# Reading an antibody interface on a Treponema toxin

The binder, an antibody Fv, covers a patch on a toxin from an unclassified Treponema. This surface joins the start of the first helix, a stretch running from a short helix into a loop, and neighbouring strands. The sequence shown may be one domain of the toxin.

Target: MNEEQSIRDYLIKVKKALKNPKNVYFVPRTKNTRELVALGLSVADVMRIILRLEPRDYYAGPEKVRDGTPGAVMIFHRPYGSMILYIKLVLLIVDGVERVKILSFHEEGQHE

Starting design: VH: DVQLQESGPSLVKPSQTLSLTCSVTGDSITLGRWSWIRKFPGNRLEYMGYVNDSEYAFYNPSLKSRISITRDTSKNQYYLDLNSVTTEDTATYYCANHKLDYWGQGTLVTVSA VL: DIVLTQSPATLSVTPGNSVSLSCRASQSVDYMLHWYQQKSHESPRLLIKYAAHRDSGIPSRFRGRGRGTRFRLSINSVETEDFGMYFCQQSLTTLYTFGGGTKLEIK

Co-folded model of the target and the binder:
């Protein structure tokens, strides 16, 4: 399987998980909170942006989940208005169900 | 900060293999894509390919049968091998990260009999 | 392959004047177009990413615009340190491609 197809498959699973809010976790961090407030973005806005990610937005990964849970970490960069967003996602497989943590969502070039 | 440094021979004879090393400091090569680019006389830039974190490599189709890009994560280095070189492979060779925002200083390789 | 055509090939300018460099893609690259500067004996330096976003530390006199197939890099009030080669590069496809470059030289 080539790398582009692997990224595409990852995004398909992420987007499938986003259809059910119970499968999505927005990890609280001071940086994520600050950026959302500054941007005036709701959690629903974040979901809509992630639903538009494409393989061309890929920056890095997959990285294995640290605790051995089946899954993968990927980082994406995507223009949004006057900025470029840094989006770090964790795709987990828990009891055969894809779940997504939104680990980072902020302006690219900040301390990440 | 991320720093990349090319090393290898500056002169290679036709039909031989050109072999270069990129040494990376300030970041680990275990994640992401790590690229090779070359600039010919006359300022034409050519993307040669990359190696990623799963040993997958992408190669420019124009080079496919001659090129190999590999890595050694224990040394934080990645490598270019270009087989069967000709004088047309004379260029400055650069290593760079995925987004091409960090480049090595470049190394001129001359292919000459 | 996506072909990037830069014009003009050479642009002569007196310091203090402003210039605009063109990059045209053979098919749409949307916003996936980036600009680099390369001075003699140096490696390429990223100036503008994603058509319009200056990289960290790039002076505000450098401005990019465009989307799709037509892109421009503007340098307002050219300084002597700005002379050199300028390249556009697309990242829409896995095979990155570069334009042929524009040489900015002193008039």
């Amino acid at each position: 399987m080539n790398e582009e197809q692997s990224i595409r498959d990852y995004l398909i699973k992420v987007k499938k998980a986003l259809k059910n809010p119970k499968n999505v976790y927005f990890v609280p961090r001071t940086k994520n909170t600050r950026e959302l407030v500054a941007l005036g973005l709701s959690v629903a806005d974040v979901m809509r942006i992630i639903l538009r990610l494409e393989p061309r937005d890929y920056y890095a990964g997959p990285e294995k989940v640290r605790d051995g849970t089946p899954g993968a970490v990927m980082i994406f960069h995507r223009p949004y208005g006057s900025m470029i967003l840094y989006i770090k996602l964790v795709l987990l497989i828990v009891d055969g169900v894809e779940r997504v943590k939104i680990l980072s969502f902020h302006e690219e070039g900040q301390h990440e | 900060d991320v720093q990349l440094q090319e090393s290898g021979p500056s002169l290679v004879k036709p039909s031989q293999t050109l072999s270069l090393t990129c040494s990376v400091t300030g970041d680990s090569i275990t994640l992401g894509r790590w690229s090779w680019i070359r600039k010919f006389p006359g300022n034409r830039l050519e993307y040669m390919g990359y190696v990623n974190d799963s040993e997958y490599a992408f190669y420019n189709p124009s080079l496919k049968s001659r090129i190999s890009i590999t890595r050694d994560t224990s040394k934080n280095q990645y490598y270019l091998d270009l087989n069967s070189v000709t004088t047309e492979d004379t260029a400055t060779y650069y290593c760079a990260n995925h987004k091409l925002d960090y480049w090595g200083q470049g190394t001129l390789v001359t292919v000459s009999a | 392959d996506i072909v990037l055509t830069q014009s003009p090939a050479t642009l002569s300018v007196t310091p203090g004047n402003s210039v605009s460099l063109s990059c045209r893609a053979s098919q749409s690259v949307d916003y996936m177009l980036h600009w680099y500067q390369q001075k003699s004996h140096e490696s390429p330096r990223l100036l503008i990413k994603y058509a319009a976003h200056r990289d960290s530390g790039i002076p505000s006199r450098f401005r990019g615009r465009g989307r799709g197939t037509r892109f421009r890099l503007s340098i307002n009030s050219v300084e002597t340190e700005d002379f050199g080669m300028y390249f556009c590069q697309q990242s829409l496809t896995t095979l990155y491609t570069f334009g042929g470059g524009t040489k900015l030289e002193i008039k």

All structures and effects on binding here are computed predictions, and none is measured. Numbering is sequential along each chain, with no antibody scheme. Binder residues are marked heavy or light, and all others belong to the target. Each design mutates the template, the best design so far, and is compared with it.

## 1. Heavy L31F and heavy D53N

Q: Heavy L31 in CDR-H1 rests against target A60 and E63, and heavy D53 in CDR-H2 against G61. What do L31F and D53N do?

A: Predicted affinity increases, and both mutations enter the template. Heavy F31 adds contact with target G61 and I75, while heavy N53 hydrogen bonds to the P62 backbone. The ring probably covers more surface, and the amide can donate a bond that aspartate cannot. Either could drive the gain.

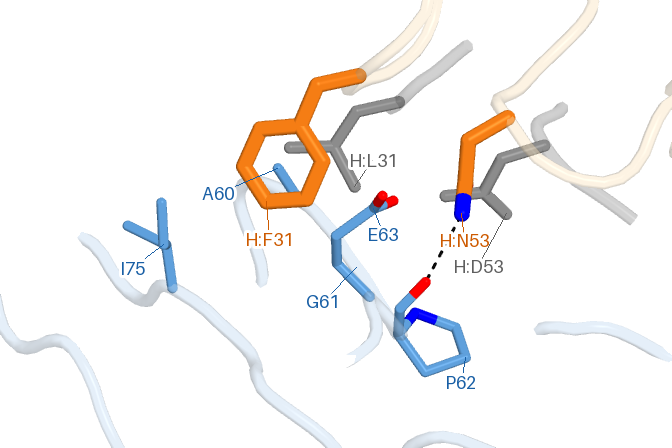
Heavy L31F and D53N near target A60, G61, P62, E63 and I75, with old side chains gray, new ones orange and target residues blue. These views use one predicted model apiece and draw its polar contacts as dashes; the text counts only contacts that most of the models share.

## 2. Heavy Y50D and light Y31T

Q: Heavy Y50 hydrogen bonds to target E3. Light Y31 lies against R56 and P79 and bonds to D57. What follows from Y50D and Y31T?

A: Predicted affinity decreases sharply, and the template stays. The model cannot place the binder reliably. Aspartate may repel target E3, and threonine is probably too short to replace the ring.

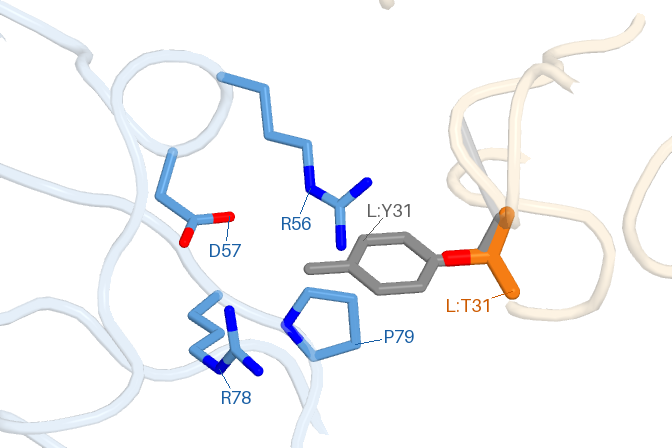
Light Y31T, laid onto the template's pose, near target R56, D57, R78 and P79.

## 3. Heavy D101E and light H53F

Q: Heavy D101 in CDR-H3 sits near the like charge of target E108. Light H53 touches S82, M83 and I84. How do D101E and H53F fare?

A: Predicted affinity is essentially unchanged, so neither is kept. Heavy E101 bonds to target Y59 but remains near E108. Light F53 adds P79, while light Y31 loses its bond to D57. Gains and losses may cancel.

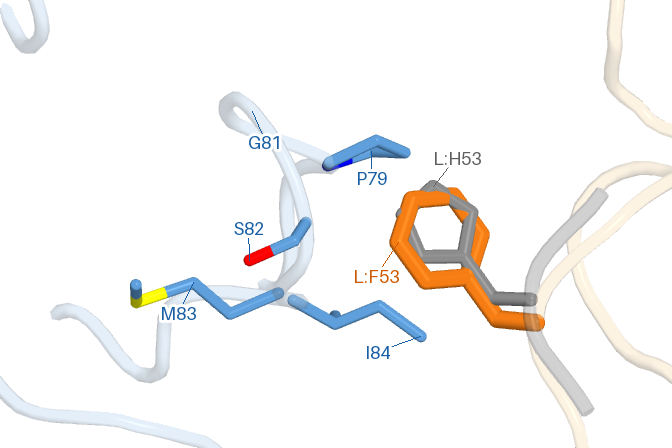
Light H53F near target P79, S82, M83 and I84.

## 4. Heavy G32V and heavy Y56F

Q: Heavy G32 grazes target Y59 and A60, and heavy Y56 lies against N2 and E3. What happens with G32V and Y56F?

A: The pair decreases predicted affinity and is dropped. Heavy F56 keeps the same neighbours, and heavy V32 only brushes A60. Hydrogen bonds rearrange: heavy H98 loses the target Y59 backbone, heavy F31 gains that of G61, and light Y31 switches from D57 to R56. Valine may disturb a loop shape that glycine allows.

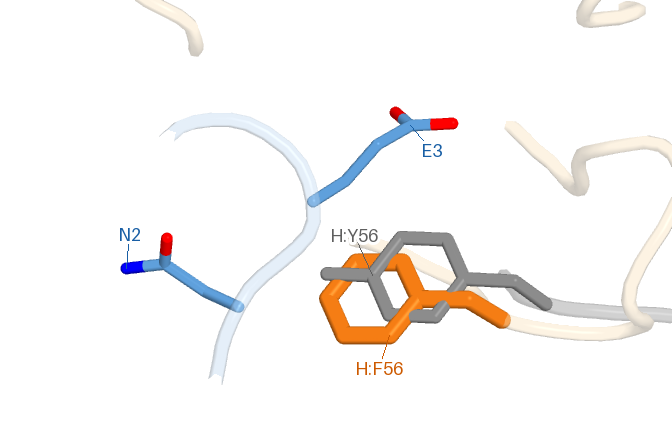
Heavy Y56F beside target N2 and E3.

## 5. Light D30Y and light K49N

Q: Light D30 forms a salt bridge with target R56. Light K49, in the framework, forms one with E108 and touches I84. What comes of D30Y and K49N?

A: A large decrease in predicted affinity leaves the template unchanged. No dependable binding arrangement emerges. Both replacements are neutral, so lost charge pairing is a likely cause.

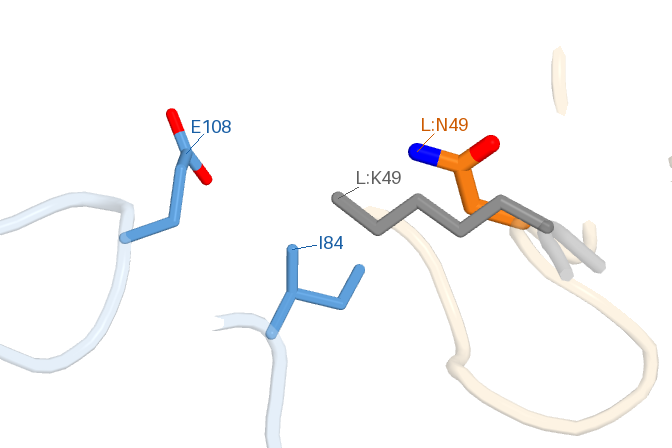
Light K49N near target I84 and E108.

## 6. Light Y31N and light T94S

Q: Light Y31 contacts target R56, D57 and P79, whereas light T94 in CDR-L3 only skims E4. What do Y31N and T94S change?

A: Predicted affinity decreases, and neither carries forward. Light N31 retains just a faint touch on P79, and light S94 still skims E4. The missing ring is the likelier cause, since a small amide cannot span the same surface.

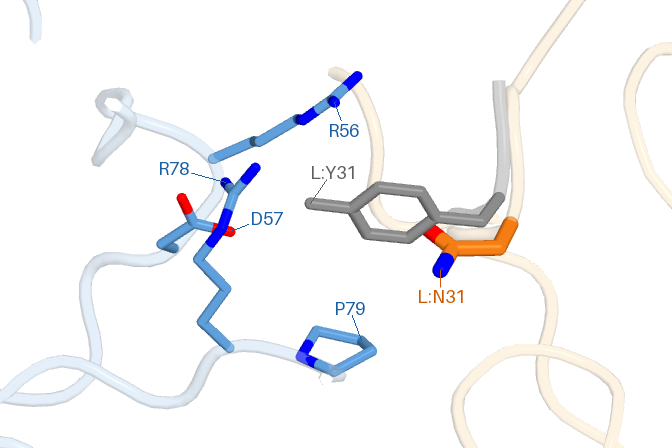
Light Y31N near target R56, D57, R78 and P79.

## 7. Heavy R33D and heavy Y56K

Q: Heavy R33 makes a salt bridge with target E3 and leans on Y58. Heavy Y56 covers N2 and E3. How does the binder respond to R33D and Y56K?

A: Predicted affinity decreases steeply, so the template stands. The binder's placement becomes uncertain. Charge reversal probably turns attraction to target E3 into repulsion, though losing the heavy Y56 ring may also matter.

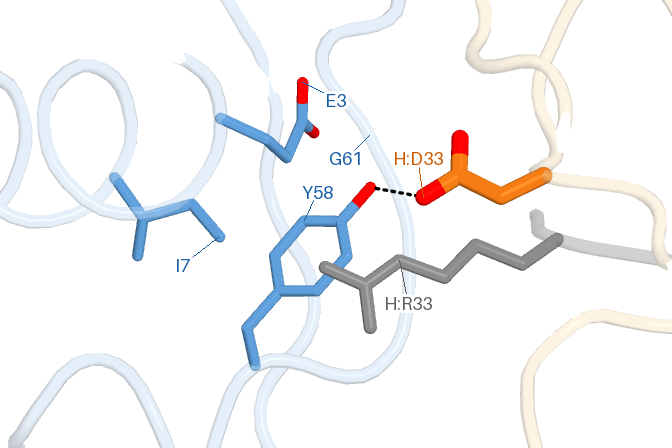
Heavy R33D near target E3, I7, Y58 and G61.

## 8. Heavy Y56F and light Y50V

Q: Heavy Y56 meets target N2 and E3, and light Y50 in CDR-L2 lies over P79 and I84. What results from Y56F and Y50V?

A: Both are discarded after a large decrease in predicted affinity. The model finds no trustworthy pose. Heavy Y56F accompanies a milder loss in design 4, which suggests that valine covers the hydrophobic target P79 and I84 poorly.

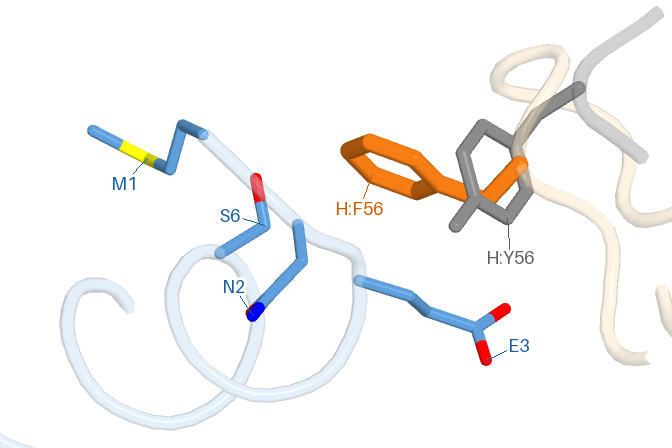
Heavy Y56F near target M1, N2, E3 and S6.

## 9. Heavy K99R and light D30E

Q: Heavy K99 rests on target Y59, and light D30 both touches R56 and pairs with its charge. What do K99R and D30E do?

A: Predicted affinity decreases, and the template is retained. Heavy R99 still meets Y59. Light E30 keeps the salt bridge, but both it and light Y31 lose close packing with R56. Side-chain length may therefore matter as well as charge.

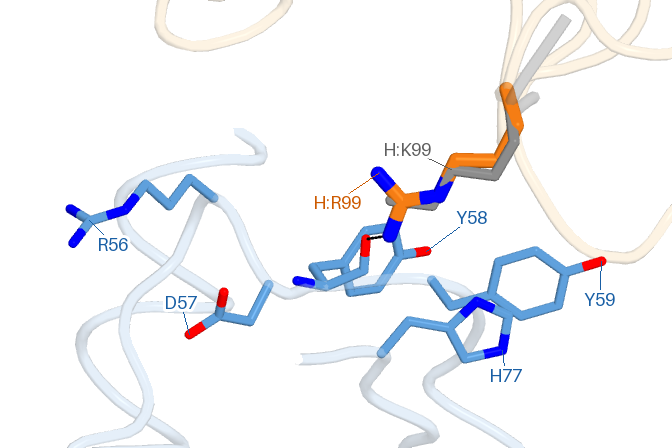
Heavy K99R near target R56, D57, Y58, Y59 and H77.

## 10. Heavy N97Y and light K49R

Q: Heavy N97 has no steady target contact, while light K49 engages target I84 and E108. What follows from N97Y and K49R?

A: Predicted affinity increases, making this the new template. Light R49 keeps both partners, and heavy Y97 grazes Y59. Heavy D101 now bonds to Y59, heavy K99 meets Y58 and heavy F31 reaches P62, although heavy H98 and light Y31 lose hydrogen bonds. The gain may be indirect, through a resettled CDR-H3.

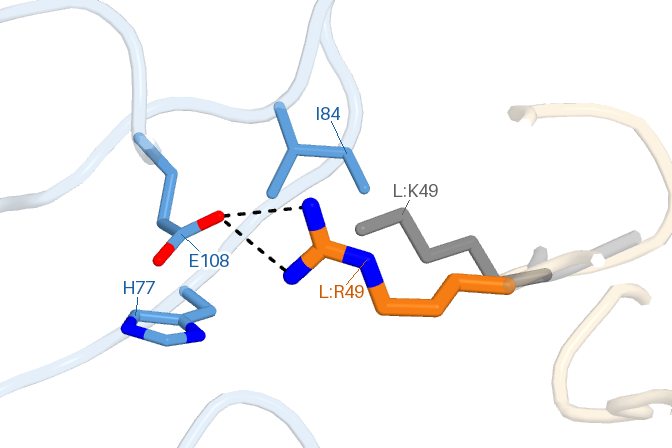
Light K49R near target H77, I84 and E108.

## 11. Heavy G32L and heavy N53L

Q: In this template, heavy G32 brushes target A60 and G61, and heavy N53 brushes P62. How do G32L and N53L fare?

A: The decrease in predicted affinity is large, and both are dropped. Heavy L32 presses on A60, but heavy L53 has no steady partner. Despite new backbone hydrogen bonds elsewhere, heavy F31 loses A60 and I75, and heavy R33 loses Y58. As in design 4, bulk at heavy 32 may displace its neighbours.

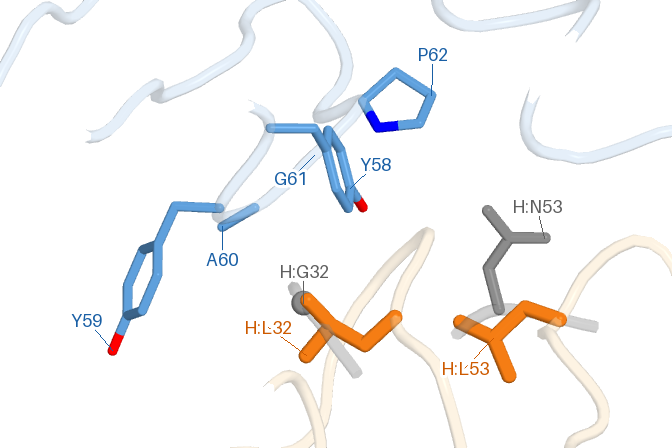
Heavy G32L and N53L along target Y58 to P62.

## 12. Heavy N52R and light Y31W

Q: Heavy N52 hydrogen bonds to target E3, Y58 and the G61 backbone. Light Y31 now bonds to R56 and touches P79. What happens with N52R and Y31W?

A: Predicted affinity decreases greatly, so the template holds. Heavy R52 forms a salt bridge with E3 but gives up the Y58 and G61 bonds. Light W31 covers R56 and P79 without a hydrogen bond. The new charge pair apparently cannot repay these losses.

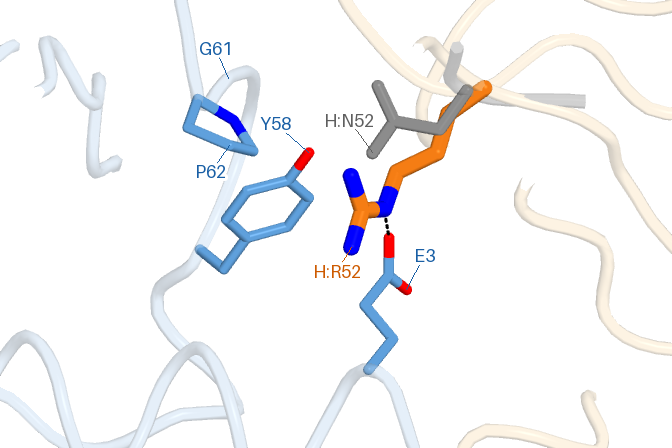
Heavy N52R near target E3, Y58, G61 and P62.

## 13. Heavy N53F and heavy H98M

Q: Heavy N53 lightly touches target P62, and heavy H98 sits against Y59. What comes of N53F and H98M?

A: This design decreases predicted affinity and is set aside. Heavy F53 lies on G61 and P62, and heavy M98 adds A60. Heavy K99 loses Y58 but bonds to the R56 backbone. These contacts do not clearly explain the loss.

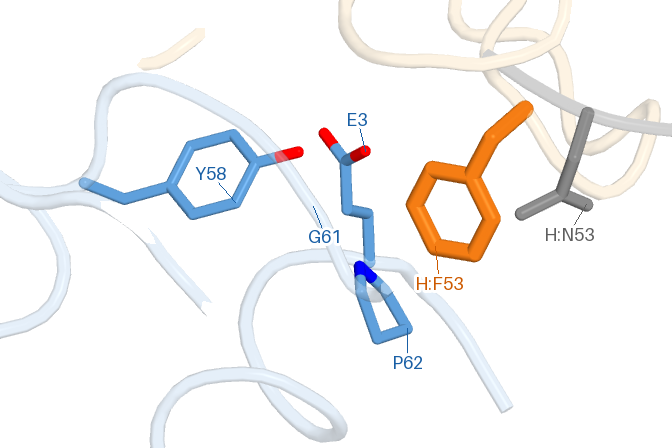
Heavy N53F near target E3, Y58, G61 and P62.

## 14. Heavy F31L and light M32Q

Q: Heavy F31 spans target A60 to E63 and reaches I75. Light M32 leans on R56. What do F31L and M32Q change?

A: Predicted affinity decreases by a wide margin, and neither is kept. Heavy L31 loses P62 and I75, and light Q32 only skims R56 and D57. Reduced nonpolar contact at both sites is a plausible cause, consistent with design 1.

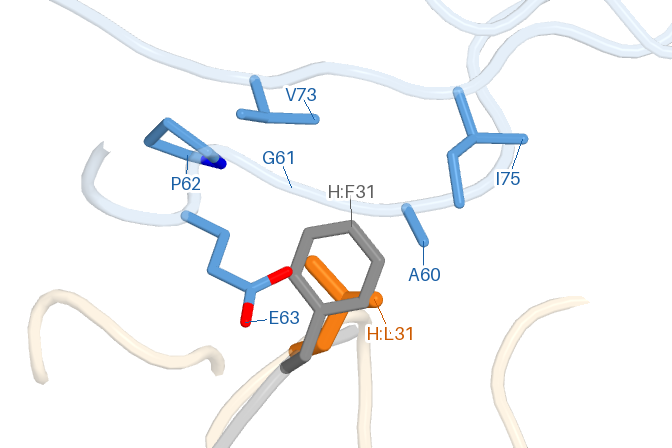
Heavy F31L near target A60 to E63, V73 and I75.

## 15. Heavy Y56F and heavy K99V

Q: Heavy Y56 now touches target M1, N2 and E3 and bonds to S6. Heavy K99 contacts Y58 and Y59, bonding to the Y58 backbone. What results from Y56F and K99V?

A: The template stays, as predicted affinity decreases. Heavy F56 retains only E3, and heavy V99 only Y59. Neither side chain can hydrogen bond, which may explain the loss.

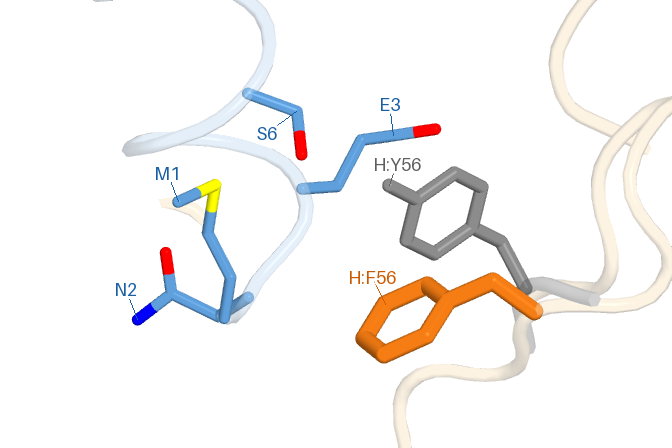
Heavy Y56F beside target M1, N2, E3 and S6.

## 16. Heavy H98R and light M32Q

Q: Heavy H98 contacts target Y59, and light M32 contacts R56. How does the binder respond to H98R and M32Q?

A: Predicted affinity decreases, and the pair is dropped. Heavy R98 adds A60, and light Q32 bonds to the R56 backbone. Heavy K99 also bonds there, but loses contact with Y58 and Y59, which may outweigh the gains.

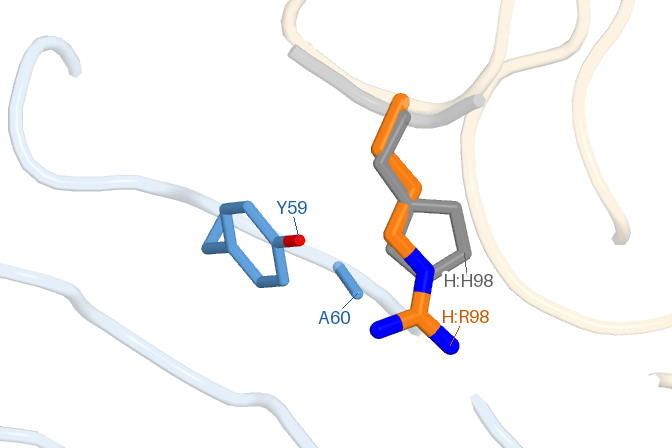
Heavy H98R beside target Y59 and A60.

## 17. Heavy H98F and heavy D101E

Q: Heavy H98 and D101 both touch target Y59, and D101 hydrogen bonds to it. What do H98F and D101E do?

A: Predicted affinity increases, and both join the template. Heavy E101 keeps the bond, and heavy F98 covers Y59 and A60. Methionine and arginine also reach A60 in designs that lose ground, so any benefit may lie in the flat, nonpolar ring. Design 3 hints that D101E matters less, but neither mutation is tested alone.

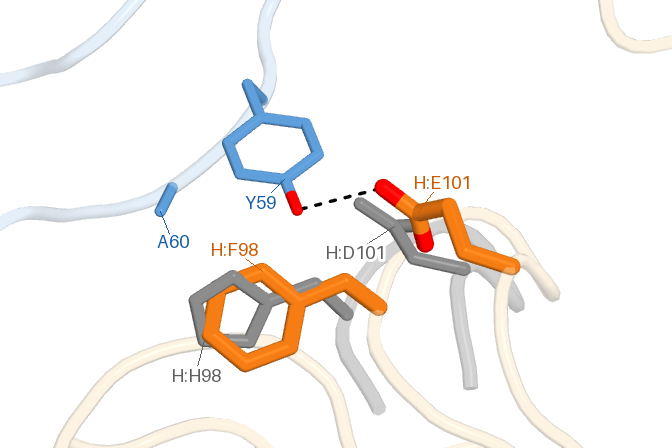
Heavy H98F and D101E near target Y59 and A60.

## The overall best design

Design 17 is the best, with a confidently modelled interface and a large increase in predicted affinity over the start. It carries heavy L31F, D53N, N97Y, H98F and D101E, plus light K49R.

Final design: VH: DVQLQESGPSLVKPSQTLSLTCSVTGDSITFGRWSWIRKFPGNRLEYMGYVNNSEYAFYNPSLKSRISITRDTSKNQYYLDLNSVTTEDTATYYCAYFKLEYWGQGTLVTVSA VL: DIVLTQSPATLSVTPGNSVSLSCRASQSVDYMLHWYQQKSHESPRLLIRYAAHRDSGIPSRFRGRGRGTRFRLSINSVETEDFGMYFCQQSLTTLYTFGGGTKLEIK

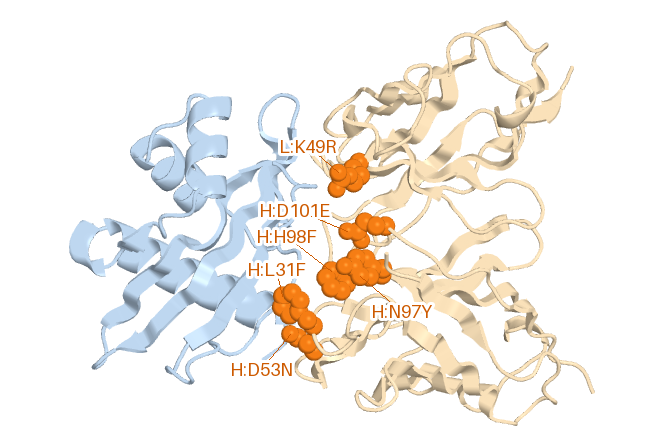
The final complex, with the target pale blue, the binder pale orange and side chains that differ from the start as orange spheres.

## What this target wants

Because mutations come in pairs, individual preferences are inferences. Around target E3, the predictions favor a positive heavy R33, hydrogen bonding from heavy Y50 and N52, and tyrosine at heavy 56. Along target Y58 to E63, they favor phenylalanine at heavy 31 and 98, glycine at heavy 32, and polar partners in heavy N53, K99 and E101.

On the light chain, they favor the short acid D30 and nonpolar M32 at target R56, tyrosines at 31 and 50 over target P79 and I84, and a positive residue at 49 facing target E108.

They argue against acids near target E3, neutralizing the salt bridges, shrinking the interface rings, and adding bulk at heavy 32 or 52.